The target was the bacterial protein uS3, a component of the small ribosomal subunit, possibly represented here by one domain. The site lay across several strands and an adjoining loop, with helices alongside, and offered both nonpolar and charged side chains.

Target sequence: MGQKVHPIGFRLGISAEHTSKWYAEGKEYPEFLLKDLMVKDFLKKKLSQASVSKITIERPTKAAEITIHTARPGIVIGKKGEDVEILRKKVASMMELNLNNVKINIEEIRKPEINAQLVAEGIASQLERRIMYRRAMKRAVQNSMRLGVLGIKVNIAGRLNGAEIARSEWYREGRVPLHTLKAKIDYGFAEAMTTYGIIGIKTWIYSGEAEDESTQDKGK

The starting binder was a 121-residue nanobody: QWQLVESGGGLVQAGGSLRLSCTASGFILSRYMNAWYRQTAGNEREWVAFINRRDRTKYAKSVKGRFTISRDNAKNTVYLQMNSLKPEDTAVYYCATFSFSRYSDGMYEYWGQGTPVTVSS

Predicted starting complex, target first:
Amino acid sequence: MGQKVHPIGFRLGISAEHTSKWYAEGKEYPEFLLKDLMVKDFLKKKLSQASVSKITIERPTKAAEITIHTARPGIVIGKKGEDVEILRKKVASMMELNLNNVKINIEEIRKPEINAQLVAEGIASQLERRIMYRRAMKRAVQNSMRLGVLGIKVNIAGRLNGAEIARSEWYREGRVPLHTLKAKIDYGFAEAMTTYGIIGIKTWIYSGEAEDESTQDKGK
Amino acid sequence: QWQLVESGGGLVQAGGSLRLSCTASGFILSRYMNAWYRQTAGNEREWVAFINRRDRTKYAKSVKGRFTISRDNAKNTVYLQMNSLKPEDTAVYYCATFSFSRYSDGMYEYWGQGTPVTVSS
């Protein structure tokens, strides 16, 4: 295996799509961001069987409202809601908030084949089971297009099929207007930990132009 | 300014234990995939263990059950705990970080300088 080194310097983090901008500010702002990231990571790990695409956190004064977007809400809620109550208690402890001020909402994803995060995770799972990456890509694109999305793009990067040199490939059908302000693009990212190395999977799905933000939902 | 520094290597007898550390500077380690690799003279680097951003781990067959990868986010450090060491584990051990950007198509790799481990019989 040849070593490949691509040093990356970041002055700013990820863009502002519910992912926080990184600023050199006072420690209060980084502490909220860190707690939110820890909570999201805990929930994604705990709910790995529930096909969770996204977790959003809203922080009114001294409170938190957490929304879990999942294709399998019954697994999250549990019998008579007992599993979700256990999660709420743990999250309140992690966030250092009063239990009465923490709310967990469950939003169902009815069509996971058009949810970019779940598509990316599905491809990653197939690669970990040694399915050919081109087959996994094309099938995911075909399934999304069959269900009526206006466009889908999938990018896979890493040591594909165990190649010595990392490379990327992408496959696209339809329109994916990545530079249009009014276009609402559903983006997902997953990682496959294969015996040959790490593969990153990025998915963009376009289902139409964004409506007024008060009614927008990417999960359908 | 991104830097990975391995430490904790050395000479140890078979059956012994050793803990390697890899400390990052210039970036937050937990936002990326982290791994340990090893290399013997004249051979390609061999994957040993991965840990992802959500602490999911995976191990090479030759070390599973004996080695444990972990991360301390407060210290910006990833560890490799190596137990029940064998002479076959003798190698230079490298820490690696892998990153994917939403705005580029590739994967970036960053590697430390390596720390030698010798396991004597």

All structures and outcomes here were computed rather than measured, so even plausible binding effects remain predictions. Numbering is sequential along each chain and follows no antibody scheme. Each step mutated the incumbent, meaning the best binder so far.

## Step 1: D105→F and Y108→L

Both mutations fell in CDR3, the binder's third variable loop. D105 only grazed target N155, A157, S168, W170 and K202, while Y108 had no lasting contact. Swapped into the starting design, the pair impaired predicted binding.

The variant could not be placed reliably on the target, so its contacts were unknown, and neither mutation could be blamed individually.

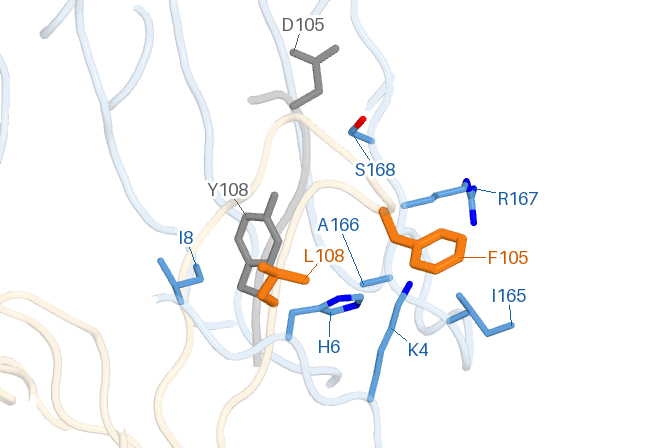
D105→F and Y108→L are overlaid on the earlier pose, with old side chains gray, new ones orange and target residues, including I165 to S168, blue. Each close-up shows one of several predicted models, with close polar atoms joined by dashes; only those that persist from model to model count as bonds in the text.

## Step 2: D105→H

Histidine replaced the same lightly engaged aspartate, with no accompanying change. The binder bearing D105→H was predicted to underperform the incumbent.

No dependable pose emerged. The aspartate's negative charge may have suited nearby target K202, although no salt bridge between them had been modelled.

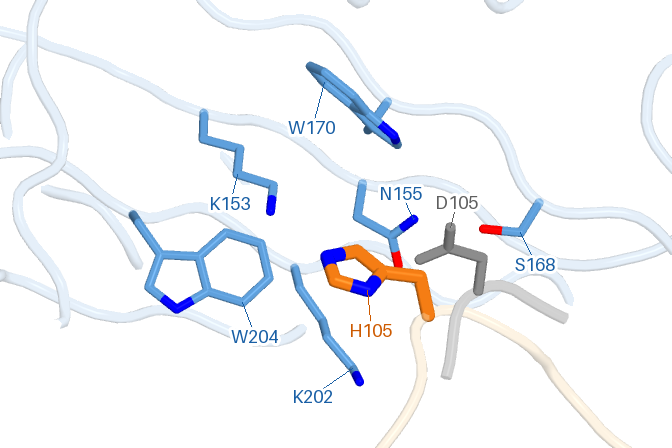
D105→H is shown among target N155, S168, W170 and K202.

## Step 3: D105→I

Isoleucine put a branched, nonpolar side chain where D105 had brushed the target. With the incumbent as reference, computed affinity decreased.

The binding geometry was again uncertain. Histidine and isoleucine both added bulk and removed a negative charge, suggesting that small size or acidity mattered despite the sparse contacts.

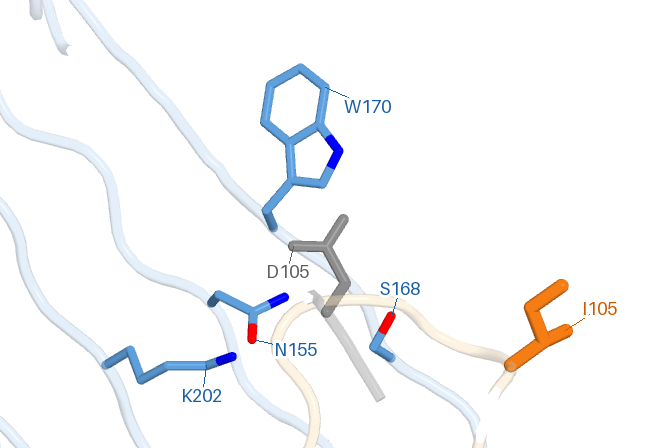
D105→I is overlaid on the earlier pose beside target N155, S168, W170 and K202.

## Step 4: R53→V and D105→L

In CDR2, R53 rested against target F189 and formed a salt bridge with target E191. It became valine, while the peripheral D105 became leucine. Together, these mutations weakened modelled binding.

There was no trustworthy pose to inspect. Valine could not have preserved the salt bridge, but the previous steps made the loss of D105 an equally plausible cause.

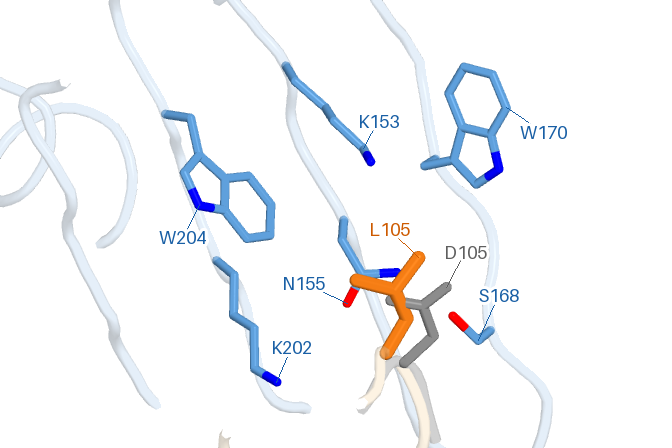
D105→L is shown with target N155, S168, W170 and K202.

## Step 5: R53→H

This time R53, the partner of target F189 and E191, changed alone. The histidine variant fell behind the incumbent in predicted binding.

Its placement was unresolved. Being shorter than arginine and mostly neutral, histidine was probably a poor partner for the target's glutamate.

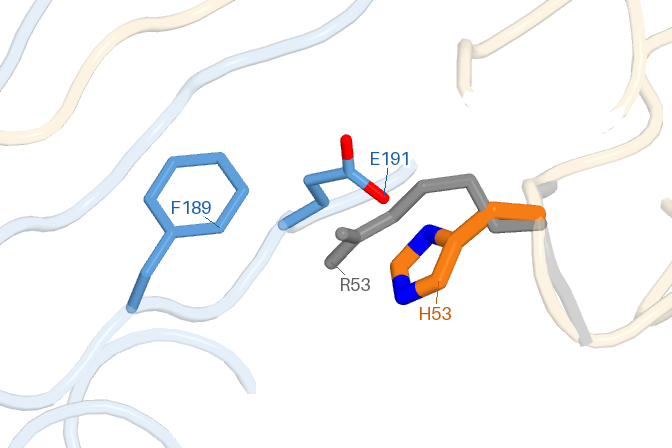
R53→H is overlaid on the earlier pose next to target F189 and E191.

## Step 6: F100→L

F100 in CDR3 lay on a largely nonpolar patch formed by target A157, F189, I198, I199 and G200. Following its mutation to leucine, expected affinity dropped, and the starting design remained the incumbent.

New contacts could not be assigned with confidence. Leucine kept the hydrophobic character, but its shorter, branched side chain may have lacked the reach or shape for this patch.

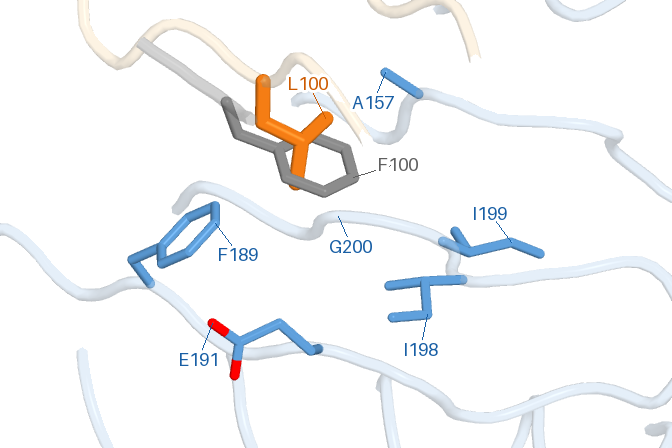
F100→L is shown against target A157, F189 and I198 to G200.

## Step 7: Y32→M and F50→M

Y32 in CDR1 had no steady contact, whereas F50 in CDR2 pressed against target M193, G197 and I198. Swapped into the incumbent, the two methionines greatly boosted predicted binding, and both were carried forward.

M32 also lacked a steady partner, and M50 touched target M193 and G197. The pose shifted, and the binder's framework residue W47 gained a hydrogen bond to the backbone of target T195 and contact with target Y196. A flexible chain in place of a rigid ring may have let the binder settle against this loop, though this step alone could not separate the two mutations.

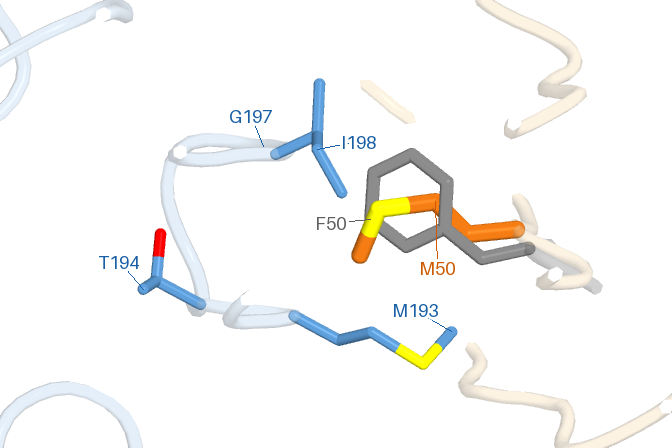
F50→M is shown with target M193, T194, G197 and I198.

## Step 8: M50→N

Asparagine replaced the methionine lying against target M193 and G197. The binder bearing M50→N was predicted to underperform the incumbent by a wide margin.

N50 reached only target M193, and in the altered pose binder W47 lost its hydrogen bond to target T195. A short polar amide probably filled this space less well than a long nonpolar chain.

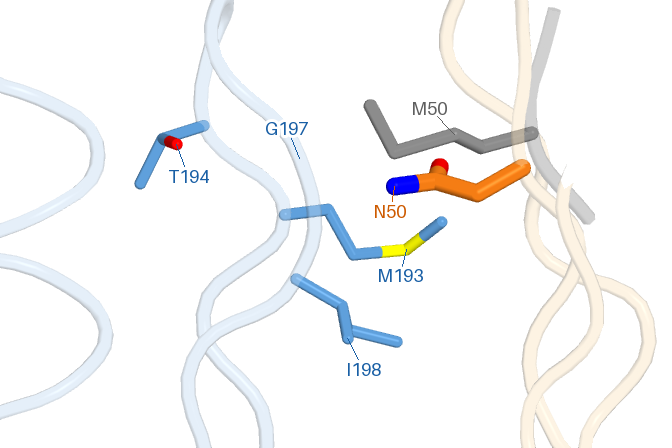
M50→N is shown with target M193, T194, G197 and I198.

## Step 9: R54→Y

R54 in CDR2 leaned on target K44, bringing two positive charges close together. With tyrosine there, computed affinity increased, and the variant became the incumbent.

Y54 lay along a target helix, touching its D41, K44 and K45. The pose moved, and binder R53 lost contact with target F189. The likely benefit was relief of charge repulsion, together with a broad ring for the lysines' hydrocarbon stems to rest on.

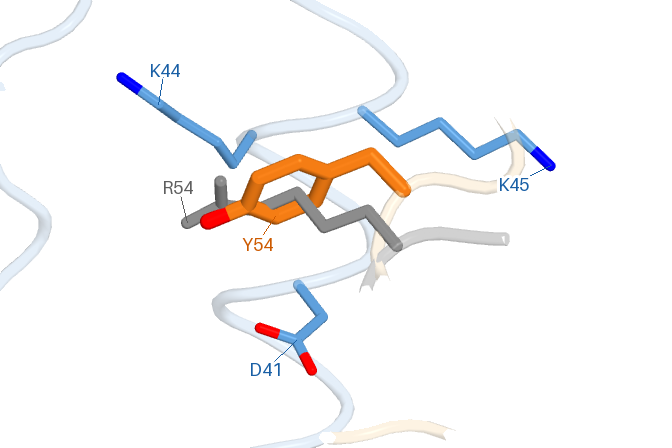
R54→Y is shown beside target D41, K44 and K45.

## Step 10: R31→I and D55→Y

In the incumbent, R31 of CDR1 touched target L37 and formed a salt bridge with target D41, while D55 of CDR2 paired with target K45. Introducing isoleucine and tyrosine at these positions severely impaired modelled binding.

Neither new residue held a steady contact, and as the binder shifted, its Y54 came away from target K44 and K45. The two salt bridges had probably anchored the binder to the helix, but their separate contributions were not tested.

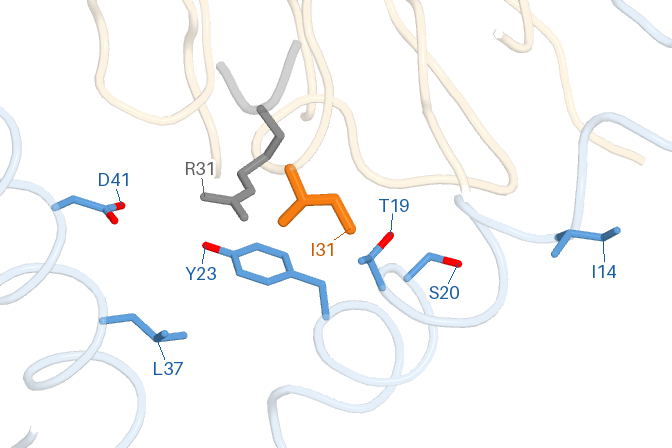
R31→I is shown with target residues including Y23, L37 and D41.

## Step 11: F100→M

Methionine replaced F100, which by then contacted target A157, F189, I198 and G200. The binder bearing F100→M outperformed the incumbent in predicted binding and took its place.

M100 kept those contacts and added target I199 and a backbone hydrogen bond to target E191. In the adjusted pose, binder M33 reached target G197, binder M50 reached target T194, and framework Y37 hydrogen-bonded to the backbone of target T195. Binder M33 left target E191, and binder E44 moved away from the like-charged target E164.

Since leucine had fared poorly here, albeit in an earlier design, hydrophobicity alone seemed insufficient. Methionine's unbranched length and flexibility may have allowed a better overall fit.

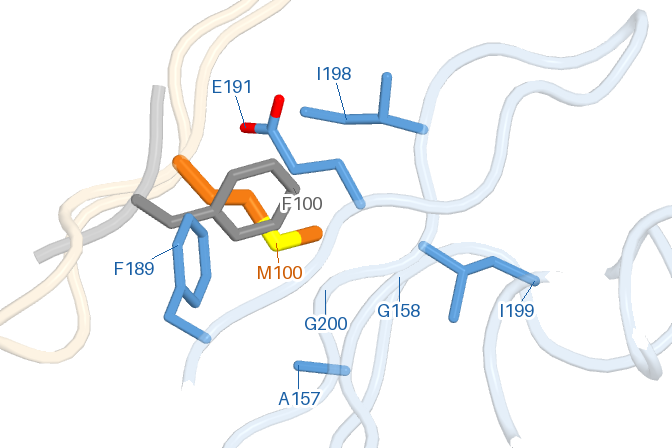
F100→M is shown against target A157, F189, E191 and I198 to G200.

## Step 12: M50→F

M50, now against target M193 and T194, reverted to phenylalanine. Relative to the incumbent, expected affinity fell sharply.

No reliable pose was found. Because binder M32 stayed in place, this reversal isolated position 50 and suggested that F50→M had driven much of the gain in step 7. The ring was perhaps too bulky or rigid for the target loop.

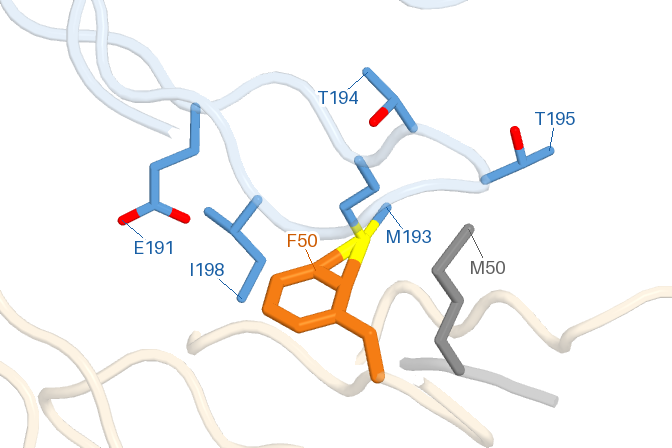
M50→F is shown with target E191, M193 to T195 and I198.

## Step 13: Y54→R

Y54, which touched target D41, K44 and K45, reverted to arginine. Placed in the incumbent, this mutation strongly impaired predicted binding.

R54 contacted only target K44, again pairing like charges. The pose shifted, with binder R53 trading its salt bridge to target D41 for one to E191, and binder K58 losing its bridge to target E128. Contacts regained with target M193 and Y187 apparently did not compensate, consistent with repulsion at the helix being costly.

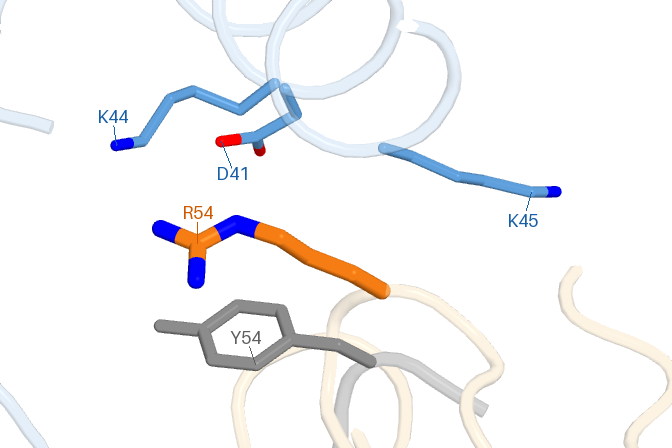
Y54→R is shown beside target D41, K44 and K45.

## Step 14: M33→L

M33 in CDR1 sat against target M193, G197 and I198. The binder bearing leucine there was predicted to perform much like the incumbent, which was retained.

L33 touched the same three residues, although the pose changed and binder M100 lost its backbone hydrogen bond to target E191. Either nonpolar side chain seemed adequate here.

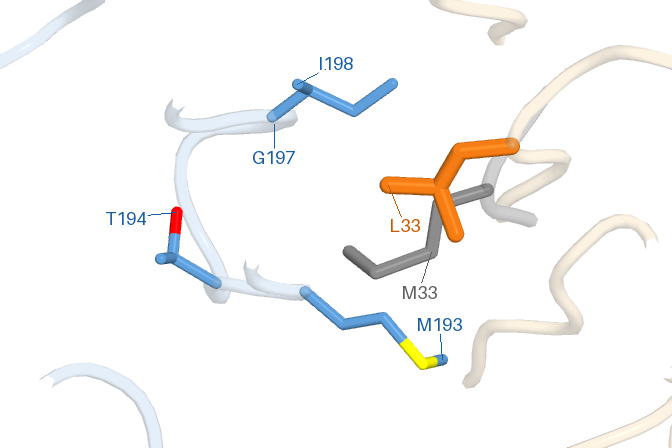
M33→L is shown with target M193, T194, G197 and I198.

## Step 15: S104→N

S104 in CDR3 made a backbone hydrogen bond to target K202. Following its mutation to asparagine, computed affinity was roughly maintained, and serine was kept.

N104 preserved that bond, while a shift in pose separated binder Y103 from target Y187. An interaction made through the backbone plausibly depended little on which small polar side chain was attached.

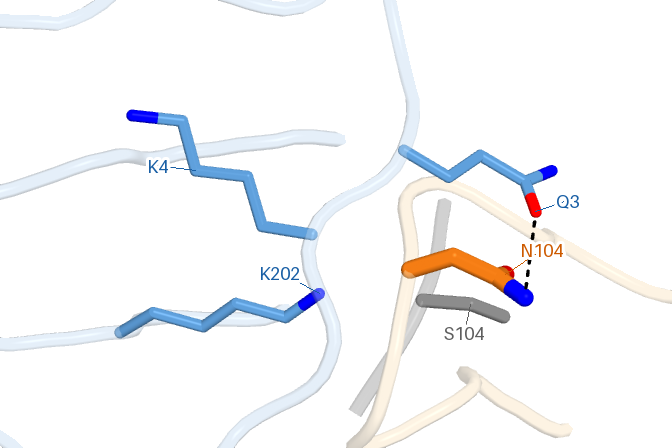
S104→N is shown near target Q3, K4 and K202.

## The final design and what the target favored

The best design came from step 11. It carried Y32→M, F50→M, R54→Y and F100→M, had a confidently modelled interface, and was predicted to bind far better than the start.

Final sequence: QWQLVESGGGLVQAGGSLRLSCTASGFILSRMMNAWYRQTAGNEREWVAMINRYDRTKYAKSVKGRFTISRDNAKNTVYLQMNSLKPEDTAVYYCATFSMSRYSDGMYEYWGQGTPVTVSS

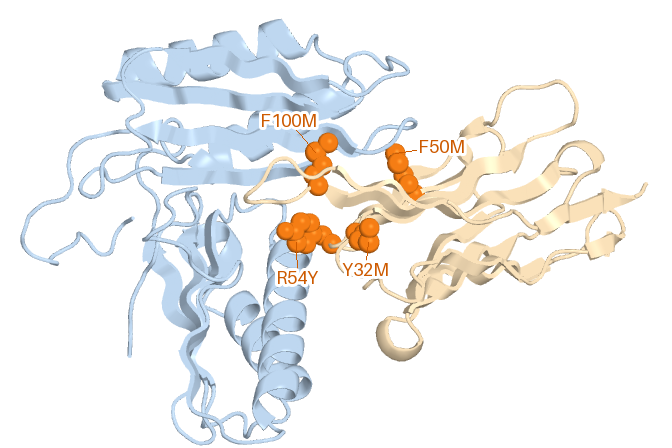
The final complex is shown with the target pale blue, the binder pale orange and the side chains that differ from the start as orange spheres.

The predictions favored flexible, nonpolar side chains at the core of the interface. Methionine did best at binder position 50, against target M193 and T194, and at position 100, against target A157, F189 and I198 to G200. Binder position 33 accepted methionine or leucine, while M32 was never shown to help by itself.

Around that core, the predictions favored complementary charges. Binder R31 and R53 paired with target D41, binder D55 with target K45, and binder R56 and K58 with target E128, though those last two were never varied. A neutral tyrosine suited binder position 54, opposite target K44. CDR3 held target K202 through backbone hydrogen bonds, tolerating serine or asparagine at 104 and preferring aspartate at 105.

The binder changes to avoid, by these predictions, were phenylalanine or asparagine at 50, arginine at 54, leucine at 100, histidine at 53, removing R31 and D55 together, and putting a larger uncharged residue in place of D105, however lightly it seemed to touch the target.